A protein surface that mixes hydrocarbon with hydroxyl groups and charges poses a double problem: a partner must cover the nonpolar parts while compensating any polar group it takes out of water. The site considered here was such a surface, on a flavin reductase like domain-containing protein from Eubacteriales, and the binder was a nanobody. Binding was never measured, and all structures and outcomes described are computed predictions.

Target sequence: MHTFQPCPIDVFESNPFTMLSKDWAVLTAGDEKKTNSMTISWGGFGVLWNKNVCYVFVRDSRYTKGFMDLCGTFSLTFFQKDFNRSILMYLGSVSGSREDKMKMTHLHVNYKDHIPFIDEGNLIVTCKMLSATRLTPDSFLDAEIEPQNYKNGDFHTMYIGEILTIMAR

Starting nanobody, numbered sequentially rather than by an antibody scheme: DVQLVESGGGVVQPGGSLRLSCVASGYSISDFLMGWYRQAPGKEREKVAHIVGDDLTLYADSAKGRFTISRDESKNTVYLQMNSLRPEDTAAYYCRALRFFSPDDYWGQGTLVTVSS

The two are predicted to dock like this:
Amino acid sequence: MHTFQPCPIDVFESNPFTMLSKDWAVLTAGDEKKTNSMTISWGGFGVLWNKNVCYVFVRDSRYTKGFMDLCGTFSLTFFQKDFNRSILMYLGSVSGSREDKMKMTHLHVNYKDHIPFIDEGNLIVTCKMLSATRLTPDSFLDAEIEPQNYKNGDFHTMYIGEILTIMAR
Amino acid sequence: DVQLVESGGGVVQPGGSLRLSCVASGYSISDFLMGWYRQAPGKEREKVAHIVGDDLTLYADSAKGRFTISRDESKNTVYLQMNSLRPEDTAAYYCRALRFFSPDDYWGQGTLVTVSS
Repeated sequence: MHTFQPCPIDVFESNPFTMLSKDWAVLTAGDEKKTNSMTISWGGFGVLWNKNVCYVFVRDSRYTKGFMDLCGTFSLTFFQKDFNRSILMYLGSVSGSREDKMKMTHLHVNYKDHIPFIDEGNLIVTCKMLSATRLTPDSFLDAEIEPQNYKNGDFHTMYIGEILTIMAR
Repeated sequence: DVQLVESGGGVVQPGGSLRLSCVASGYSISDFLMGWYRQAPGKEREKVAHIVGDDLTLYADSAKGRFTISRDESKNTVYLQMNSLRPEDTAAYYCRALRFFSPDDYWGQGTLVTVSS
């Protein structure tokens, strides 16, 4: 398997809507001592504060949130089309607080500048966290959002991360 | 909401077999990670098996080689085939459903398995 190579932002050509909502990504946070990963289908890419950024959303209840809040970095791992989708469903369903998800799936954590990511991916985005904003009822101007997505609370925090590296293989 | 109803528990001699069933209602099991857990007297509830999608089954070490989790989407049912049962398999067995991308976490009422000579 070829090693990851840098992918300059200027030649990054992807449809963020299908990358996230259809292909999904694995959000990883932590350090060399401990990491946690979860599959996500919501998020975005953009430009803010004159920086290239990722937007990711994590609910209060997710084990990964503690890692996000402590470590100040995160990564997104995308996979080839033929990657086992059931593994991604597992990572998005089971809490890492109760089992070692990497051991159970035989996936391996690797690092770029101390930022963990999933080695089996084919496109990796590493980020330094710039902002964390918890969404609350006052945030929702469309009255249908809260009852459809947050009926029991468990609001998302929006994390905005500056893209440090994009790597592909 | 999802409701889960287990059946198939009972009393069996060591070395015997049982098949547990979990019938789901309210939603399709294809939207969930489905699993079996058990709780022996005086112990914490523990994972036995998970089934995810069409092709991923995951087992606790204590269940590997003896237990098989499977599903039948047409009946909206998940099964646990338990072979070569041992007294230490005695427990209440619970079906669990974890909705993909959601905090939704559902449990059944449990079915009792007793393995004794």

In the starting model, the binder's CDR2 lay along a target helix, with V52, D55, L56 and L58 together contacting S86, I87, M89 and Y90. L33 of CDR1 rested on target Y90 and S93, and framework K47 formed a salt bridge with target E99. CDR3 placed L98, F100, F101 and P103 across a surface running from target V94 past W24 to R59.

The first trial made the swap L98E in CDR3, and predicted binding went down. The leucine had packed against target S93 and V94, which the glutamate only grazed. Elsewhere, binder F101 gained contact with target G92, while binder V52 lost target Y90. A carboxylate is costly to remove from water, and a valine neighbour probably offered little in return.

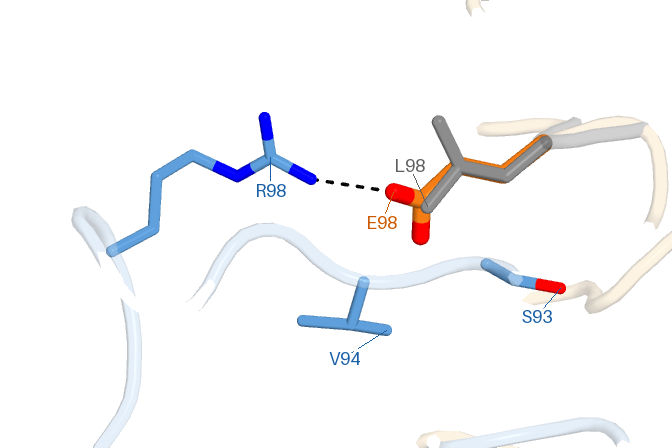
The L98E swap near target S93, V94 and R98, with the old side chain gray, the new one orange and target residues blue. Throughout, dashed lines are the polar contacts of just the one model drawn; the text goes by what most predictions agree on, which may be fewer bonds.

Next to the best design so far, still the starting one, the CDR3 variant F101Y was predicted to bind far worse. The phenylalanine had lain against target W24, T39, I40 and S41, but with tyrosine the nanobody could not be placed reliably. The added hydroxyl may have lacked either room or a hydrogen-bonding partner.

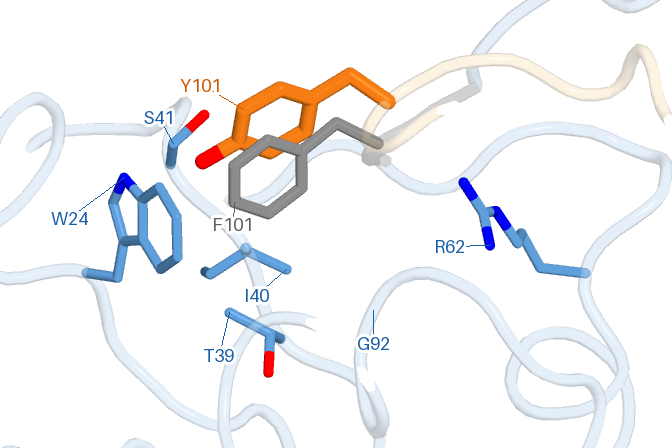
The F101Y swap among target W24, T39, I40, S41, R62 and G92.

As a result of L98W, much of the predicted affinity was lost. The leucine's fit against target S93 and V94 gave way to a complex with no dependable arrangement. Tryptophan is largely nonpolar, so the result suggested that size and shape mattered here as well as polarity.

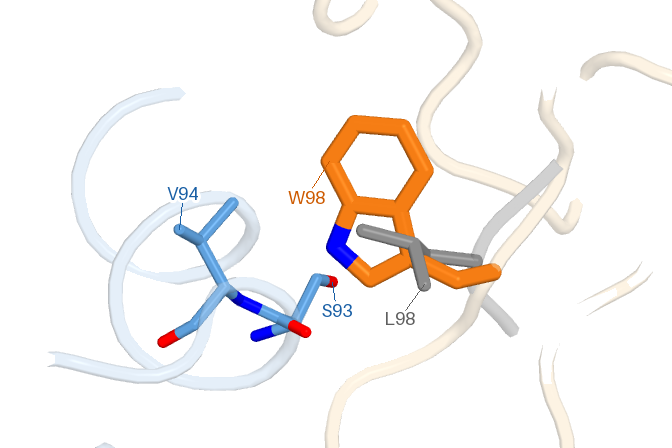
The L98W variant laid onto the earlier design's pose, beside target S93 and V94.

The next trial, L56I in CDR2, sent modelled binding sharply downward. Leucine had covered target S86 and I87, whereas the variant had no trustworthy pose. Isoleucine has the same atoms but branches next to the backbone, which could have disturbed the loop or its fit to the helix.

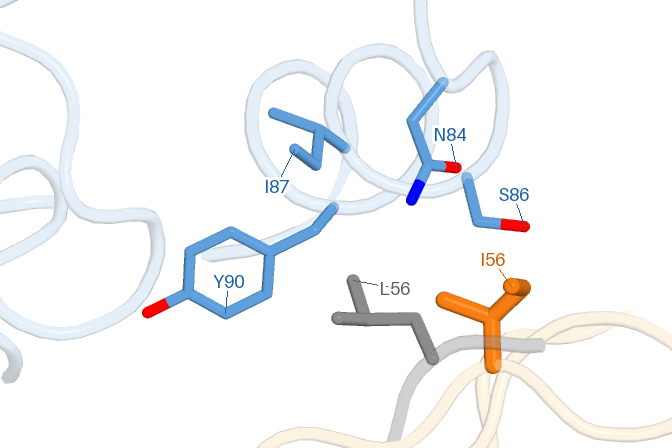
The L56I swap beside target N84, S86, I87 and Y90.

Compared with the best design so far, the L98H variant was expected to bind far worse. No well-defined complex replaced the one in which leucine met target S93 and V94. Taken together, a charge, a large ring and a smaller polar ring pointed to a preference for a moderately sized aliphatic group, and L98 stayed.

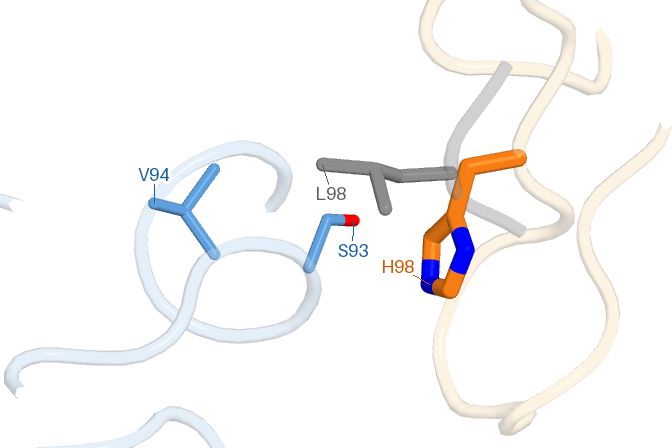
The L98H swap next to target S93 and V94.

With F100Y in CDR3, predicted affinity was gained, and the swap was carried forward. Phenylalanine had touched target W24, L88, M89 and G92, of which tyrosine kept only M89. Binder F101 picked up target G92, and binder L98 let go of target S93. These contacts did not explain the gain, although a hydroxyl might suit a ring partly exposed to water.

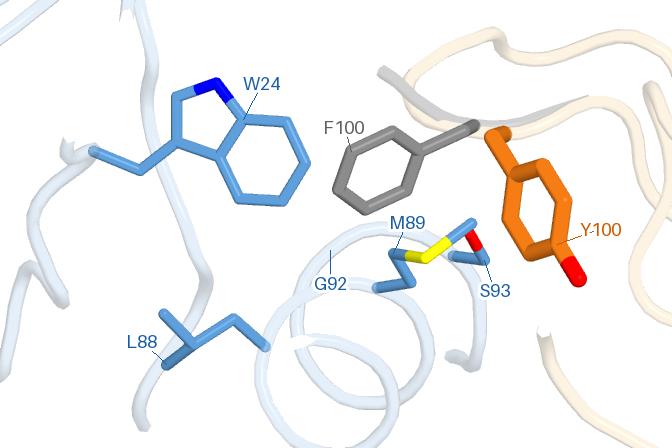
The F100Y swap among target W24, L88, M89, G92 and S93.

For G53P in CDR2, the direction of computed binding was steeply down. Glycine had made only glancing contact with target S86 and M89, and the proline variant could not be positioned with confidence. Glycine takes little space and permits unusual backbone angles, either of which may have helped neighbouring binder V52 form its backbone hydrogen bond to target S86.

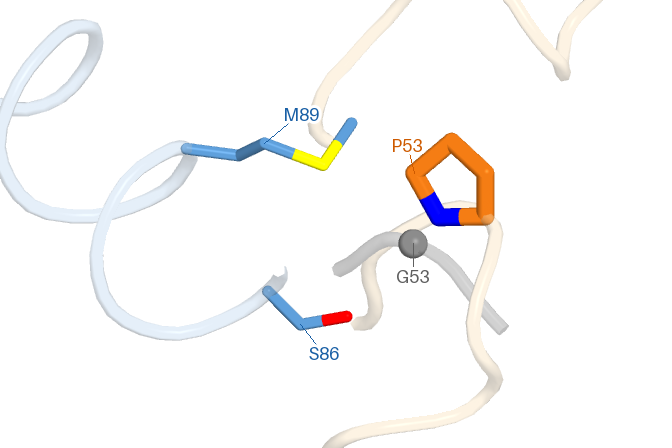
The G53P variant laid onto the earlier design's pose, near target S86 and M89.

Set against the best design so far, the F101L variant was predicted to bind better, and the swap was kept alongside F100Y. The phenylalanine had by then been contacting target W24, T39, M89 and G92, and leucine retained all but M89. Binder L98 regained target S93, and framework E44 formed a salt bridge with target R98. Given the tyrosine result, a compact nonpolar group probably fitted this spot more easily and let the rest of the nanobody settle.

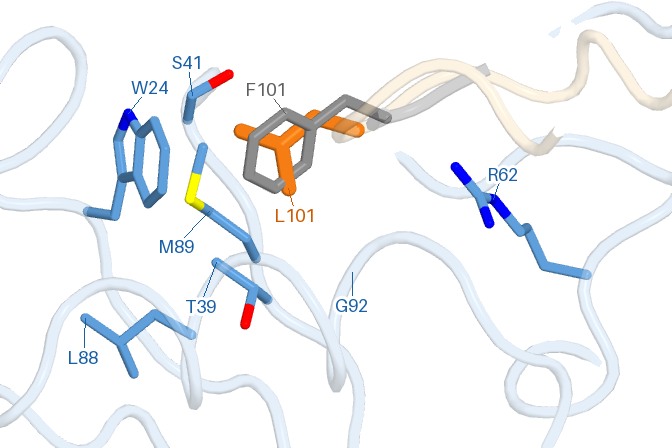
The F101L swap among target W24, T39, S41, R62, L88, M89 and G92.

The swap R99Q in CDR3 brought a large loss of predicted affinity. Arginine and glutamine alike only brushed target S93, but binder L33 and L98 both lost their packing on target V94. The arginine may therefore have acted indirectly, supporting a loop arrangement that brought those leucines to the surface.

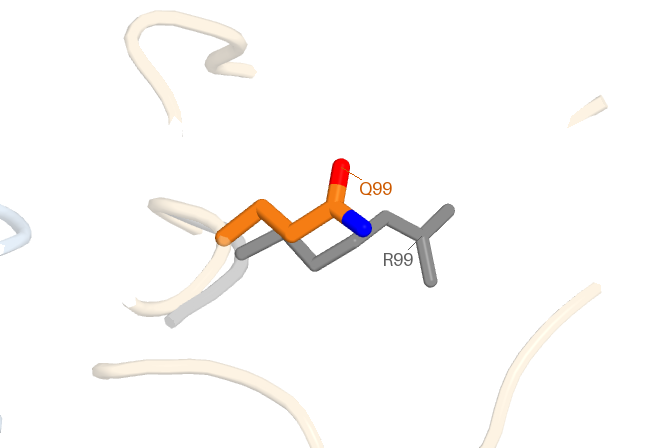
The R99Q swap, with no target residue close enough to be drawn.

In the trial of L33K in CDR1, modelled binding fell a long way. Leucine had been nestled against target Y90, S93 and V94, and lysine left the bound arrangement unresolved. Its charged tip would likely have had to shed water on a mostly nonpolar patch.

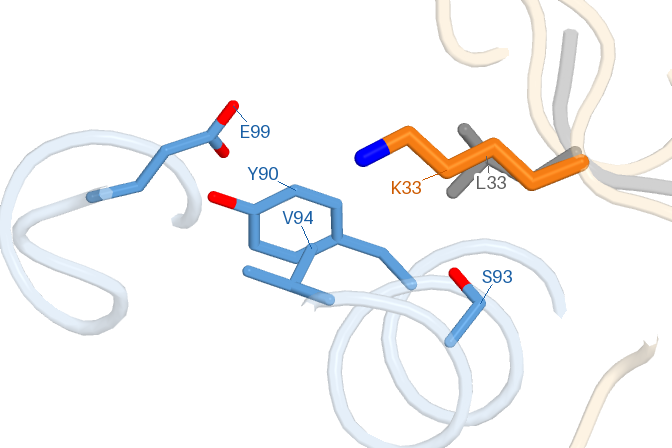
The L33K swap near target Y90, S93, V94 and E99.

Next to the best design so far, the CDR2 variant H50Y bound better in the prediction, and it joined the retained swaps. Histidine had packed only on target V94. Tyrosine reached target Y90, V94 and E99 and made a hydrogen bond to E99, while binder K47 lost its salt bridge to that glutamate. The longer side chain, covering nonpolar surface and ending in a hydrogen-bond donor, apparently more than repaid the lost ion pair.

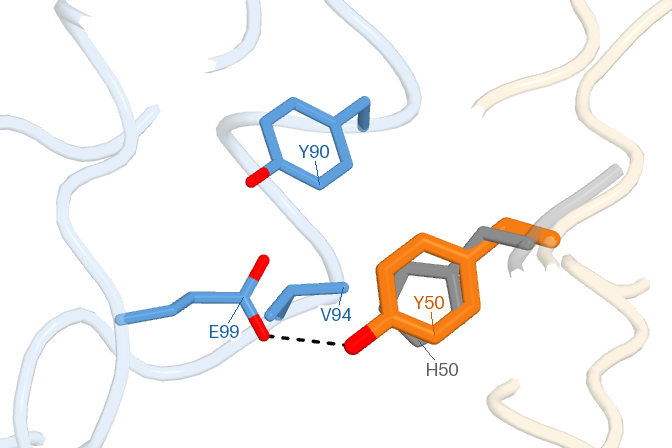
The H50Y swap beside target Y90, V94 and E99.

As a result of Y50W at the same position, computed affinity dropped greatly, and tyrosine was retained. Tryptophan kept contact with target V94 but gave up Y90 and E99, including the hydrogen bond. Binder K47 recovered its salt bridge to target E99 while losing its packing on E99 and M104. Like histidine, tryptophan seemed unable to put a donor where the tyrosine hydroxyl had been.

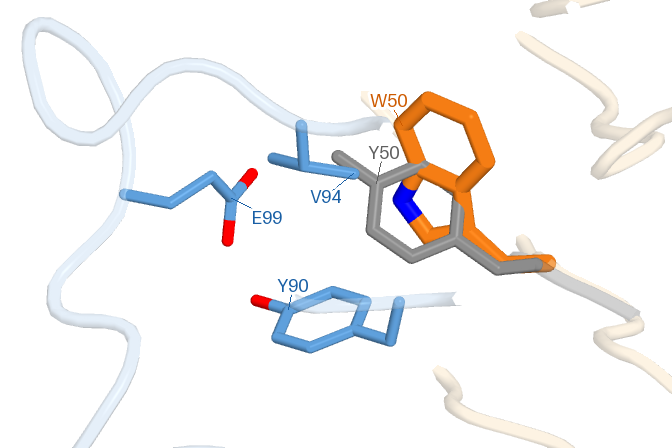
The Y50W swap beside target Y90, V94 and E99.

The swap D55S in CDR2 moved predicted binding in neither direction to any clear extent, and it was not adopted. Aspartate had formed a hydrogen bond with target S86, whereas serine made no lasting contact. Binder D54 gained a backbone hydrogen bond to the same target serine, which may have made up the difference.

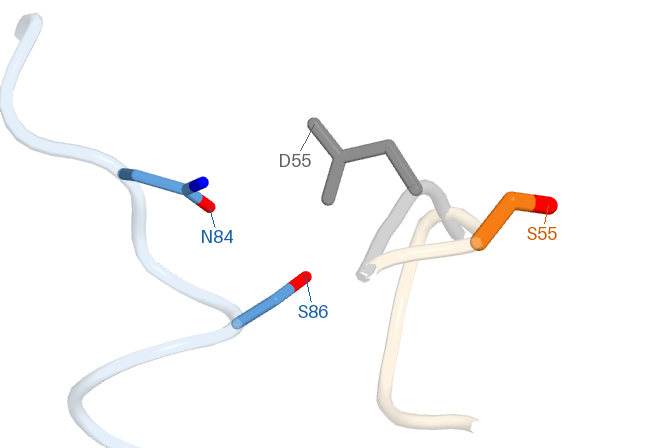
The D55S swap near target N84 and S86.

Relative to the best design so far, the G53D variant was expected to bind worse. Glycine had skimmed target S86 and M89, aspartate skimmed only S86, and binder V52 lost its packing on target Y90. As with proline, the likely cost lay in adding a side chain to a tight stretch of loop, though the effect was milder.

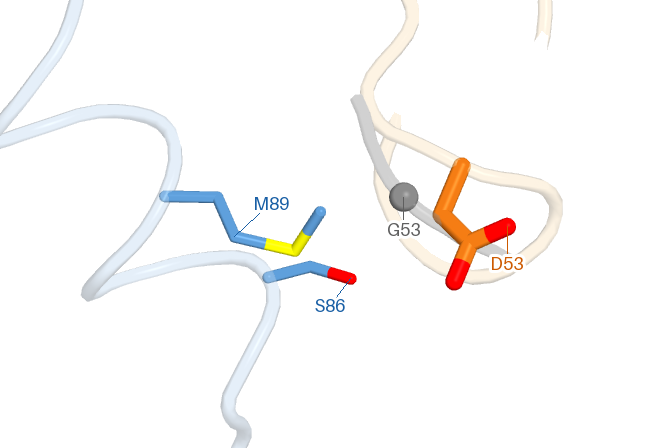
The G53D swap near target S86 and M89.

With P103V in CDR3, predicted affinity was neither appreciably gained nor lost, and proline stayed. Valine preserved the packing on target R59 and added R62, to which binder S102 also formed a backbone hydrogen bond. Binder L101, however, lost target G92, so gains in one part of the loop may have been offset in another.

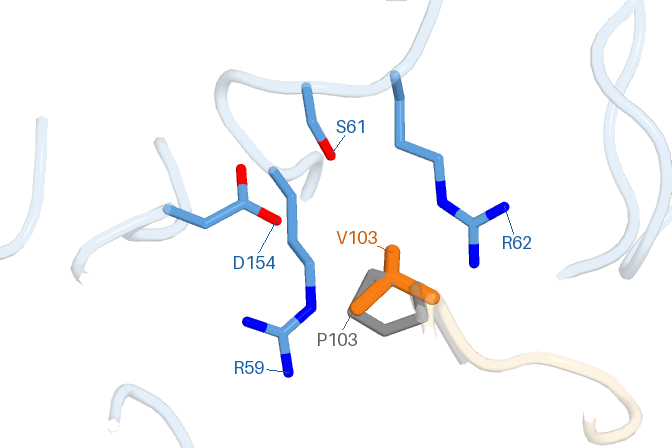
The P103V swap among target R59, S61, R62 and D154.

For P103L, the direction of modelled binding was downward. Where proline had rested on target R59, leucine made only faint contact with R59, S61 and D154, although the salt bridge between binder K47 and target E99 returned. Proline and valine both hold their carbons near the backbone, and the longer leucine probably could not sit as closely.

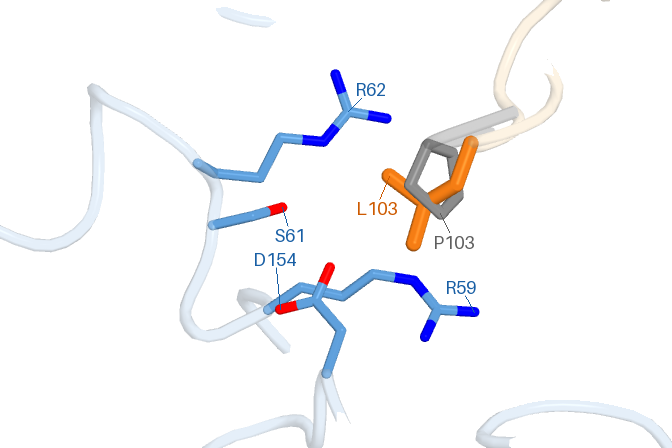
The P103L swap among target R59, S61, R62 and D154.

The best design overall carried H50Y, F100Y and F101L. It was predicted to bind far better than the starting nanobody, and its interface was modelled with confidence.

Final sequence: DVQLVESGGGVVQPGGSLRLSCVASGYSISDFLMGWYRQAPGKEREKVAYIVGDDLTLYADSAKGRFTISRDESKNTVYLQMNSLRPEDTAAYYCRALRYLSPDDYWGQGTLVTVSS

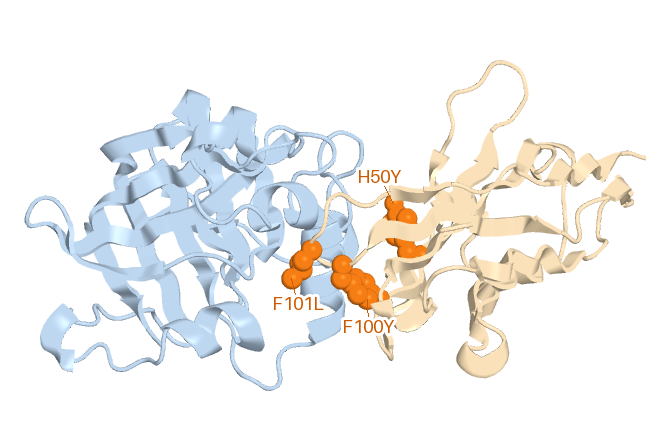
The whole final complex, with the target pale blue, the binder pale orange and the side chains changed by H50Y, F100Y and F101L as orange spheres.

The predictions favored a binder that covered target Y90, S93 and V94 with well-fitted, uncharged side chains: leucines at binder positions 33 and 98, and a tyrosine at 50 that also hydrogen-bonded to target E99. Along the helix, binder V52, L56 and L58 supplied packing, and target S86 received hydrogen bonds from CDR2, for which the D55 side chain appeared replaceable. In CDR3, the preferred residues were tyrosine at 100 against target M89, leucine at 101 against target W24, T39 and G92, and a compact proline or valine at 103 against target R59.

The changes to avoid, on the same computed evidence, were a charge at binder position 33 or 98, aromatic rings at 98, tyrosine at 101, tryptophan at 50, isoleucine at 56 and leucine at 103. The predictions also favored keeping binder G53 and R99, which scarcely met the target but may have held the contacting residues in place.